# Antibody variants against a DUF2200 domain-containing protein

The target was a bacterial DUF2200 domain-containing protein.

Target sequence: MNQDDKMAQLTFATVYPLYVAKLARKNRSQAELDQVIQWLTGYSPAEIAAMKINPELTLESFFDQAPQMNPNRSLITGSICGVKVQKIQDPLVQNVRYLDKLVDNLYKGKSIEKVLFK

Starting antibody Fv: VH: QVQLVESGGGVVRPGRSLRLSCAASGFTISKSYMNWVRQAPGKGLEWVAYINPGGNQKYYRDSVKGRFTISRDDSKNTLYLQMNSLRTEDTAVYYCARAPLFLDDSGTLIDQIDVWGLGTTVTVSS VL: DIVMTQSPLSLSVTPGEPASISCRSSQSVVSKSGLIYLDWYLQKPGHSPQLLIYLVSNRFSGVPDRFSGSGSGTEYTLKISRVEAEDVGVYYCMQDYQVPYTFGQGTKLEIK

The predicted pose of the binder on its target:
Amino acid sequence: MNQDDKMAQLTFATVYPLYVAKLARKNRSQAELDQVIQWLTGYSPAEIAAMKINPELTLESFFDQAPQMNPNRSLITGSICGVKVQKIQDPLVQNVRYLDKLVDNLYKGKSIEKVLFK
Amino acid sequence: QVQLVESGGGVVRPGRSLRLSCAASGFTISKSYMNWVRQAPGKGLEWVAYINPGGNQKYYRDSVKGRFTISRDDSKNTLYLQMNSLRTEDTAVYYCARAPLFLDDSGTLIDQIDVWGLGTTVTVSS
Amino acid sequence: DIVMTQSPLSLSVTPGEPASISCRSSQSVVSKSGLIYLDWYLQKPGHSPQLLIYLVSNRFSGVPDRFSGSGSGTEYTLKISRVEAEDVGVYYCMQDYQVPYTFGQGTKLEIK
């Protein structure tokens, strides 16, 4: 068991509130977070509402079961913790960091349109 | 203020059992990995076990596997260590330590041990 | 198991002078995300340990800026730019990349 295994076994229900709390510190909404998640994964609002309270849904399963990972996710560039997101090779780690980067862009004041490449 | 207070230590003979408790205040343990770390007299720090936020993933150092059980009761904001079949080499101060799961300023999930309890002393001697 | 090796095991420092403590890991402590799971703790005499530096170089809240961390690969360093009397205690590096989590042997810092 290492930190990579830990990431795969974290549940969506555990991490979702942490993203909400980060965004709330900059007056960004839960609705904007849900738009980011829908854009990245293709999940519907109803699916997100169910998944955020499902204590058994791991991040690995969350991404594996995504209806359609957005093909434009490759436009997400820049760094998280000094690591360029586009250079990450492990698919699970990269998808988590894609979500981290989109949330960080909202946190730093980008409009939802610019965050979603519209 | 964030605080962890251990209790349940004592002096026991080998082969006996003890249950340690760690009461948390100033935060809820529900979003933290919780750890036990011990320190034998005059020695360094030795990690013992952790339990994940969901309580369903528990990991132990090899020397305590099968004898110790880590558990949490999030409704009581309390961490436990059940220590069975105690041996003289288990003699130590036992610290409770939290590793909160949070997003740092760089935007990633991290879970470093940040706060330690005061410790409770366990002495196993014949 | 990942063995953490500290050097030196004991330091005696004149107040106001710098101190440097090394930590070597027997194998990588770097995750697939590029995070390096190497932390530093101080245990003052008679107290429980306290976090100083996490993930190589990040100072924990309330830690004076005379403390800094660096390193890469399998070698890491804690530096104190000007040692003060309150810095006395035992310093531990720790890896929390992989269970069992492991500490270095400790470095005892004393004032001359």

Every structure and outcome described here was predicted by computation, not measured.

## The heavy-chain CDR3 loop

The first variant put threonine in place of H:Ser30, isoleucine in place of H:Leu103 and leucine in place of H:Thr108 (H: and L: mark the sequentially numbered heavy and light chains; target residues have no prefix). It ranked about level with the starting design, which was retained. H:Ile103 lay against Leu18, Tyr19 and Lys22, as leucine had. H:Leu108 left Ile80 and Cys81 for Val15, hydrogen bonding to Arg97 and Asp100 through its backbone. Neither H:Ser30 nor its replacement made lasting contact.

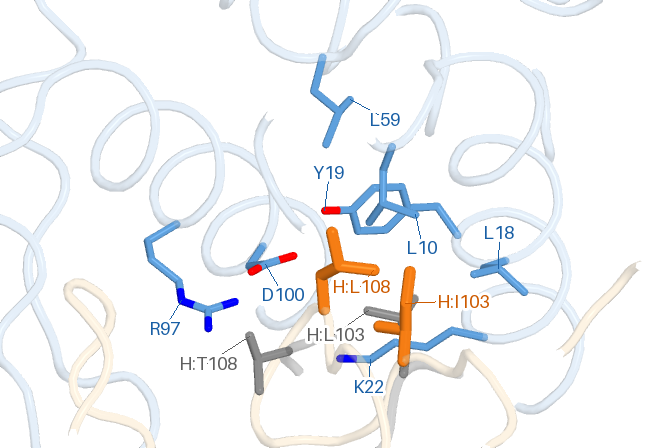
Leucine in place of H:Thr108 and isoleucine in place of H:Leu103, with old side chains gray, new ones orange and target residues, including Leu18, Tyr19 and Arg97, blue. Throughout, dashed lines are the polar contacts of just the one model drawn; the text counts only contacts that most of the models share.

Isoleucine in place of H:Leu103, histidine in place of H:Asp111 and serine in place of L:Tyr101 left the ranking essentially unchanged and were not kept. H:His111 preserved the hydrogen bond to Gln3 but traded the salt bridge with Lys6 for simple packing, while L:Ser101 lost the tyrosine's hydrogen bond to that lysine. These polar links seemed dispensable, unless gains such as a backbone hydrogen bond from H:Ile103 to Arg25 compensated.

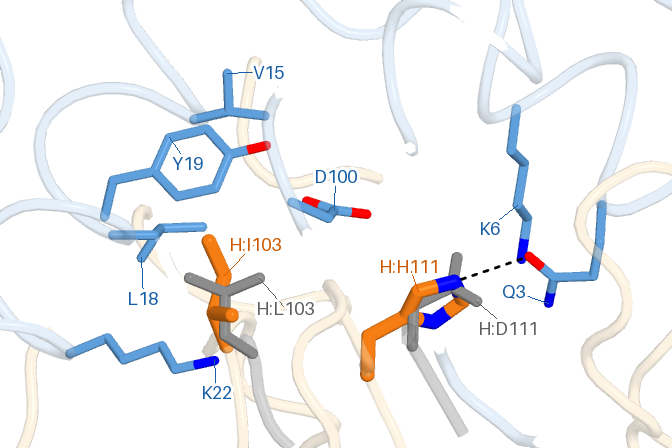
Isoleucine in place of H:Leu103 and histidine in place of H:Asp111, shown with Gln3, Lys6, Leu18, Tyr19 and Lys22.

## The light-chain loops and the target's N-terminus

With phenylalanine in place of H:Leu101 and lysine in place of both L:Ser33 and L:Tyr97, the design ranked far worse. Originally, H:Leu101 had touched Leu18, L:Ser33 had hydrogen bonded to Arg97, and L:Tyr97 had engaged Asn2, Gln3 and Asp4. The variant could not be placed reliably on the target, so repulsion between L:Lys33 and Arg97 was only one possible explanation.

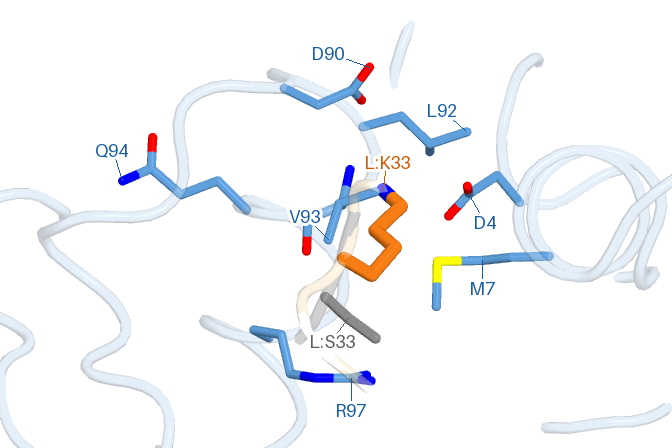
Lysine in place of L:Ser33, overlaid on the earlier design's pose, with Asp4, Asp90, Val93 and Arg97.

Glycine in place of L:Ser31 together with proline in place of L:Lys32 was strongly disfavored by the calculation. The lysine had formed a salt bridge with Asp90, rested against Val93 and made a backbone hydrogen bond to Asp4. Proline, which has neither a charge nor a backbone NH, kept only the packing against Asp4. The glycine merely grazed Asp4, like the serine, making the lost lysine the likelier cause.

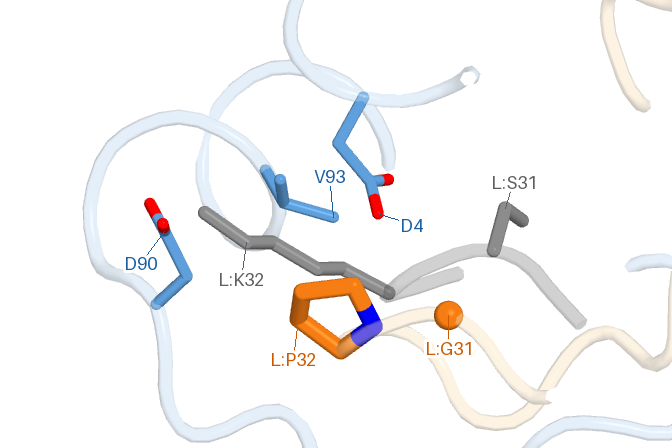
Proline in place of L:Lys32 and glycine in place of L:Ser31, with Asp4, Asp90 and Val93.

The next variant carried aspartate in place of both L:Ser31 and L:Tyr101, plus isoleucine in place of L:Val99. It ranked about the same as the start and was set aside. L:Ile99 preserved the packing and backbone pairing with Met1. The combination tolerated both a like charge beside Asp4, from L:Asp31, and the loss of the L:Tyr101 hydrogen bond to Lys6.

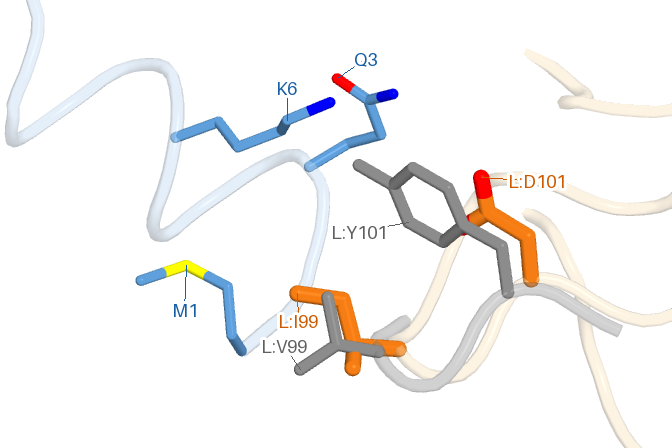
Isoleucine in place of L:Val99 and aspartate in place of L:Tyr101, with Met1, Gln3 and Lys6.

## Around Gln3, Lys6 and Gln9

Glutamine in place of H:Tyr33 and tryptophan in place of L:Gly34 made the design rank worse. The tyrosine ring had covered Lys6 and Leu10, whereas glutamine offered only a hydrogen bond to Lys6. L:Trp34 made fuller contact with Val83 than glycine had. Lost aromatic packing may have outweighed that gain, although replacing a flexible glycine could also have strained its loop.

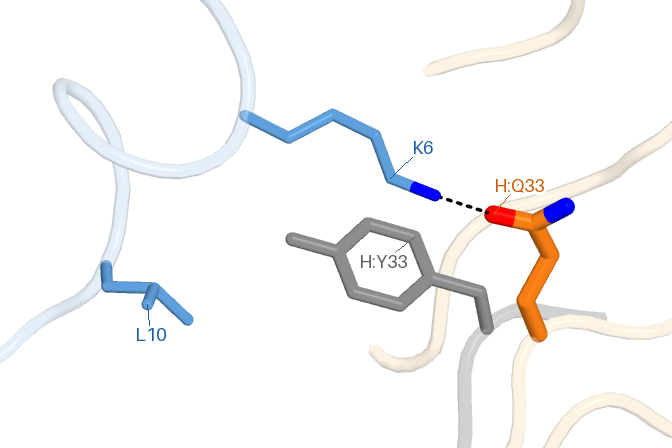
Glutamine in place of H:Tyr33, shown with Lys6 and Leu10.

Phenylalanine in place of H:Ile29, glutamate in place of H:Gln57 and tryptophan in place of L:Tyr37 were together neither favored nor disfavored, so the starting design stood. H:Glu57 only brushed Gln9, to which glutamine had hydrogen bonded, suggesting that this bond mattered little. L:Trp37 took over the tyrosine's packing against Gln3, and H:Phe29, like the isoleucine, had no stable contact.

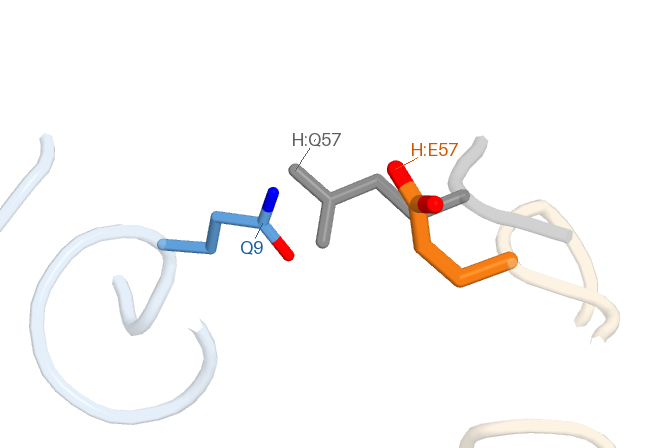
Glutamate in place of H:Gln57, beside Gln9.

A variant with tyrosine in place of H:Phe102, glycine in place of L:Ser31 and asparagine in place of L:Asp96 roughly tied with the start and was not adopted. H:Tyr102 gave up a marginal contact with Leu18, and L:Asn96 kept the backbone hydrogen bond to Gln3. L:Gly31 again skimmed Asp4, and its tolerance here strengthened the case against the earlier L:Pro32.

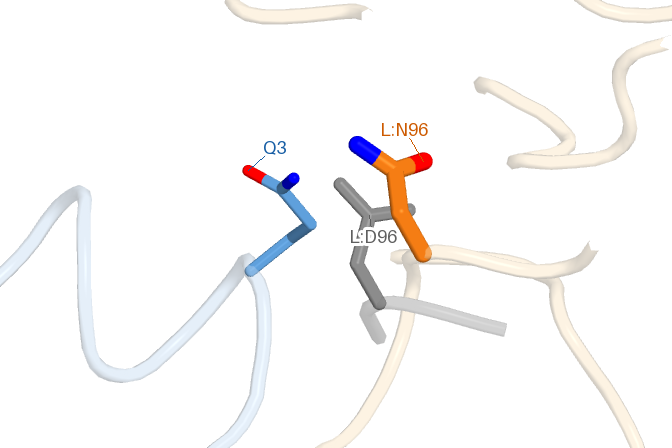
Asparagine in place of L:Asp96, beside Gln3.

Leucine in place of H:Pro53 was then paired with tryptophan in place of L:Tyr37. This variant ranked better and became the best design so far. H:Leu53 just reached Thr14, where proline had made no lasting contact, while L:Trp37 lay against Gln3 and H:Gln57 stopped packing against Gln9. These small changes did not readily explain the gain. The tryptophan's earlier appearance in a neutral variant pointed toward the leucine, but neither swap was tested alone.

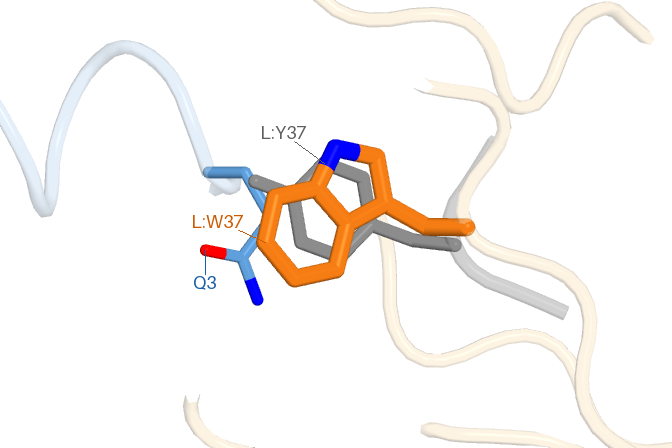
Tryptophan in place of L:Tyr37, shown with Gln3.

## The Cys81 and Arg97 patch and neighboring contacts

Adding leucine in place of H:Thr108, threonine in place of H:Ile110 and aspartate in place of L:Ser33 was favored by the calculation, and all three swaps were carried forward. Where serine had made only glancing contacts, L:Asp33 formed a salt bridge with Arg97 and nestled against Ile88 and Val93. H:Leu108 lost the threonine's hydrogen bond to Arg97 but extended its packing from Cys81 and Arg97 to Ile80. H:Leu109 gained backbone hydrogen bonds to Arg97 and Asp100, while H:Thr110 stayed out of steady contact. Better charge pairing and nonpolar fit plausibly outweighed the heavy chain's lost links to Arg25 and Tyr107.

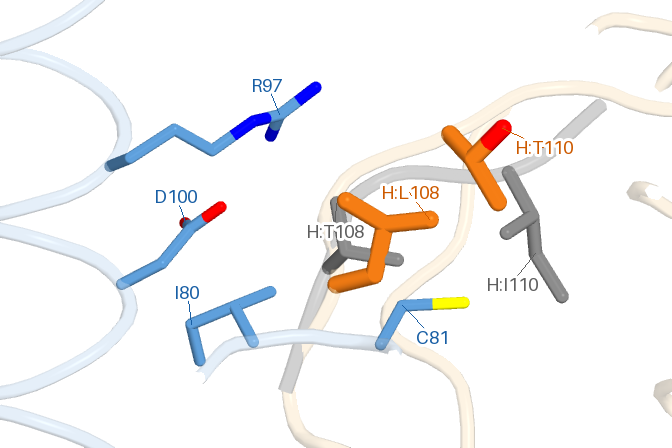
Leucine in place of H:Thr108 and threonine in place of H:Ile110, with Ile80, Cys81, Arg97 and Asp100.

Glutamine in place of H:Leu109, threonine in place of L:Trp37 and histidine in place of L:Tyr97 ranked far worse than the best design so far. H:Gln109 lost the leucine's hold on Val15, Arg97 and Asp100, and L:Thr37 no longer reached Gln3. L:His97 only grazed Asn2 and Gln3, where tyrosine had packed and hydrogen bonded. H:Leu108 also slid from Ile80 and Cys81 toward Val15. Any of the swaps could have contributed.

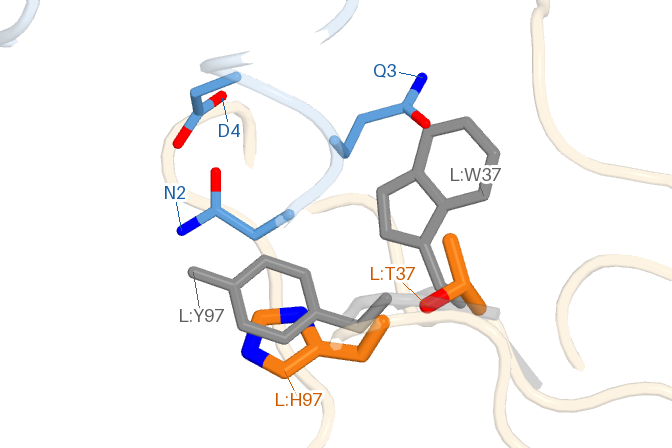
Histidine in place of L:Tyr97 and threonine in place of L:Trp37, with Asn2, Gln3 and Asp4.

Next came glutamine in place of both H:Tyr33 and L:Tyr101, with asparagine in place of L:Ser31. The calculation strongly disfavored this variant. L:Asn31 gained a hydrogen bond to Asp4, but Lys6 lost the packing of H:Tyr33 and the hydrogen bond from L:Tyr101, and H:Leu108 again shifted toward Val15. Since other replacements of L:Tyr101 had been tolerated, suspicion fell mainly on the loss of H:Tyr33.

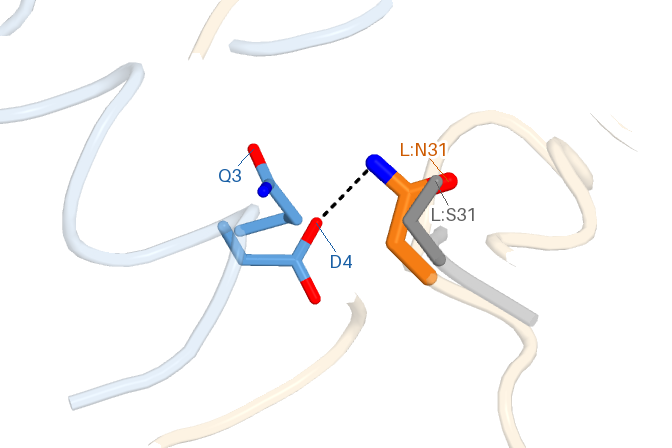
Asparagine in place of L:Ser31, beside Gln3 and Asp4.

## The rim of the interface

With leucine in place of both H:Lys31 and L:Ile36, and isoleucine in place of L:Val29, the ranking hardly moved, and the swaps were dropped. H:Leu31 exchanged a faint contact with Pro17 for faint ones with Thr14 and Leu18. Neither light-chain position engaged the target consistently before or after, which fitted the result.

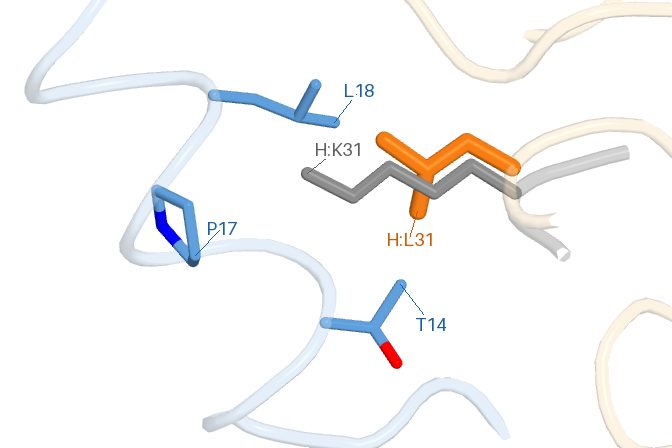
Leucine in place of H:Lys31, with Thr14, Pro17 and Leu18.

The combination of lysine in place of L:Ser31, tryptophan in place of L:Leu35 and asparagine in place of L:Asp96 ranked far worse. Yet L:Lys31 gained a salt bridge with Asp4, and L:Asn96 kept its backbone bond to Gln3. L:Trp35 spread beyond Cys81 and Val83 onto Ile80 and Arg97, while H:Leu108 lost its packing there. The bulky ring may have crowded out the heavy-chain loop, whose H:Asp105 ended up near the like-charged target residue Asp104.

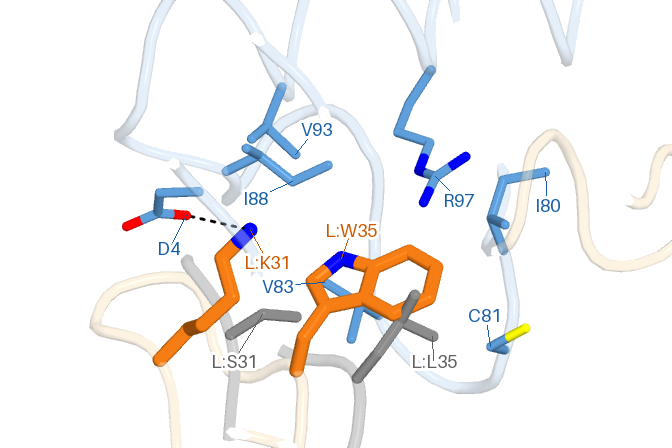
Tryptophan in place of L:Leu35 and lysine in place of L:Ser31, with Asp4, Ile80, Cys81, Val83 and Arg97.

Methionine in place of H:Tyr59 plus arginine in place of L:Ser31 was disfavored by the calculation. H:Met59 maintained the contact with Met1. L:Arg31 pressed more closely on Gln3 and Asp4 than serine had, but brought positive charge near Arg97. Repulsion may have disturbed that area, since H:Leu108 lost its packing against Arg97 and H:Leu109 came away from Val15.

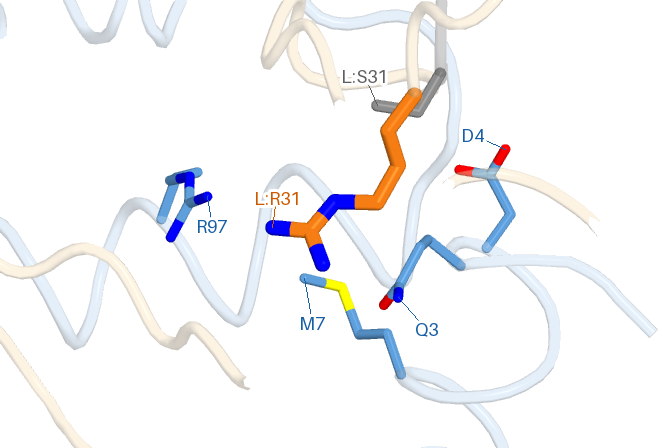
Arginine in place of L:Ser31, with Gln3, Asp4, Met7 and Arg97.

Isoleucine in place of H:Leu103, asparagine in place of H:Asp104 and lysine in place of L:Asn58 ranked better and were kept. H:Ile103 retained the contacts with Leu18, Tyr19 and Lys22, while H:Asn104 brushed Cys81 instead of Lys22. L:Lys58 settled against Cys81, which asparagine had only skimmed, as L:Leu35 withdrew from it. These modest exchanges did not reveal which swap helped.

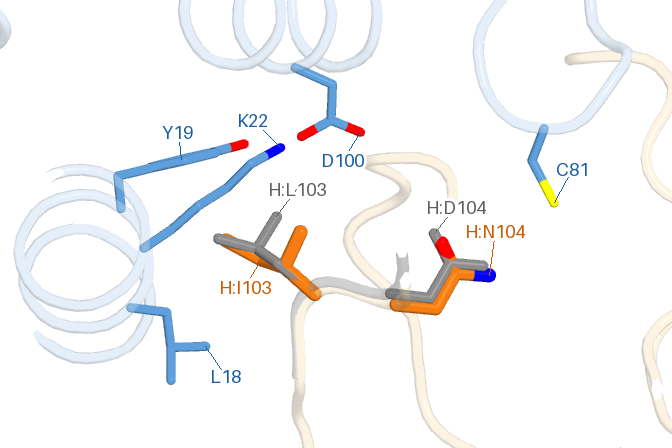
Isoleucine in place of H:Leu103 and asparagine in place of H:Asp104, with Leu18, Tyr19, Lys22 and Cys81.

## The whole interface

That last variant was the best overall, ranking far better than the start with a confidently predicted interface. It had accumulated H:Leu53, H:Ile103, H:Asn104, H:Leu108, H:Thr110, L:Asp33, L:Trp37 and L:Lys58.

Final design: VH: QVQLVESGGGVVRPGRSLRLSCAASGFTISKSYMNWVRQAPGKGLEWVAYINLGGNQKYYRDSVKGRFTISRDDSKNTLYLQMNSLRTEDTAVYYCARAPLFINDSGLLTDQIDVWGLGTTVTVSS VL: DIVMTQSPLSLSVTPGEPASISCRSSQSVVSKDGLIWLDWYLQKPGHSPQLLIYLVSKRFSGVPDRFSGSGSGTEYTLKISRVEAEDVGVYYCMQDYQVPYTFGQGTKLEIK

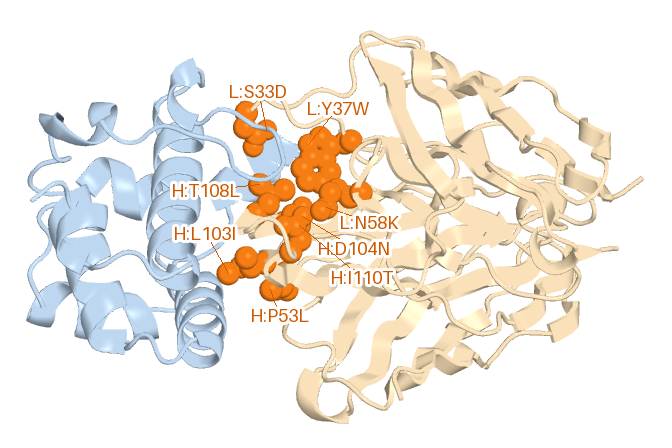
The whole final complex, with the target pale blue, the binder pale orange and the side chains that differ from the start as orange spheres.

The predictions favored aliphatic side chains along the heavy-chain CDR3: H:Leu101 on Leu10 and Leu18, leucine or isoleucine at H:103 on Leu18, Tyr19 and Lys22, H:Leu108 on Ile80 and Cys81, and H:Leu109 on Val15. They also favored complementary charges in the light-chain CDR1, with L:Lys32 facing Asp90 and L:Asp33 facing Arg97. Near the target's N-terminus, the preferred designs kept aromatic rings at H:33 against Lys6, L:37 against Gln3 and L:97 against Asn2 and Gln3, along with backbone pairing from L:Tyr97 and L:Val99. The polar links to Lys6 and Gln9 appeared more negotiable.

Because swaps always came in groups, the changes to avoid could only be inferred. The calculation disfavored variants with proline at L:32, added positive charge at L:31 or L:33, tryptophan at L:34 or L:35, or polar replacements for H:Leu109 and those aromatic rings. New local contacts did not rescue variants that gave up this central packing.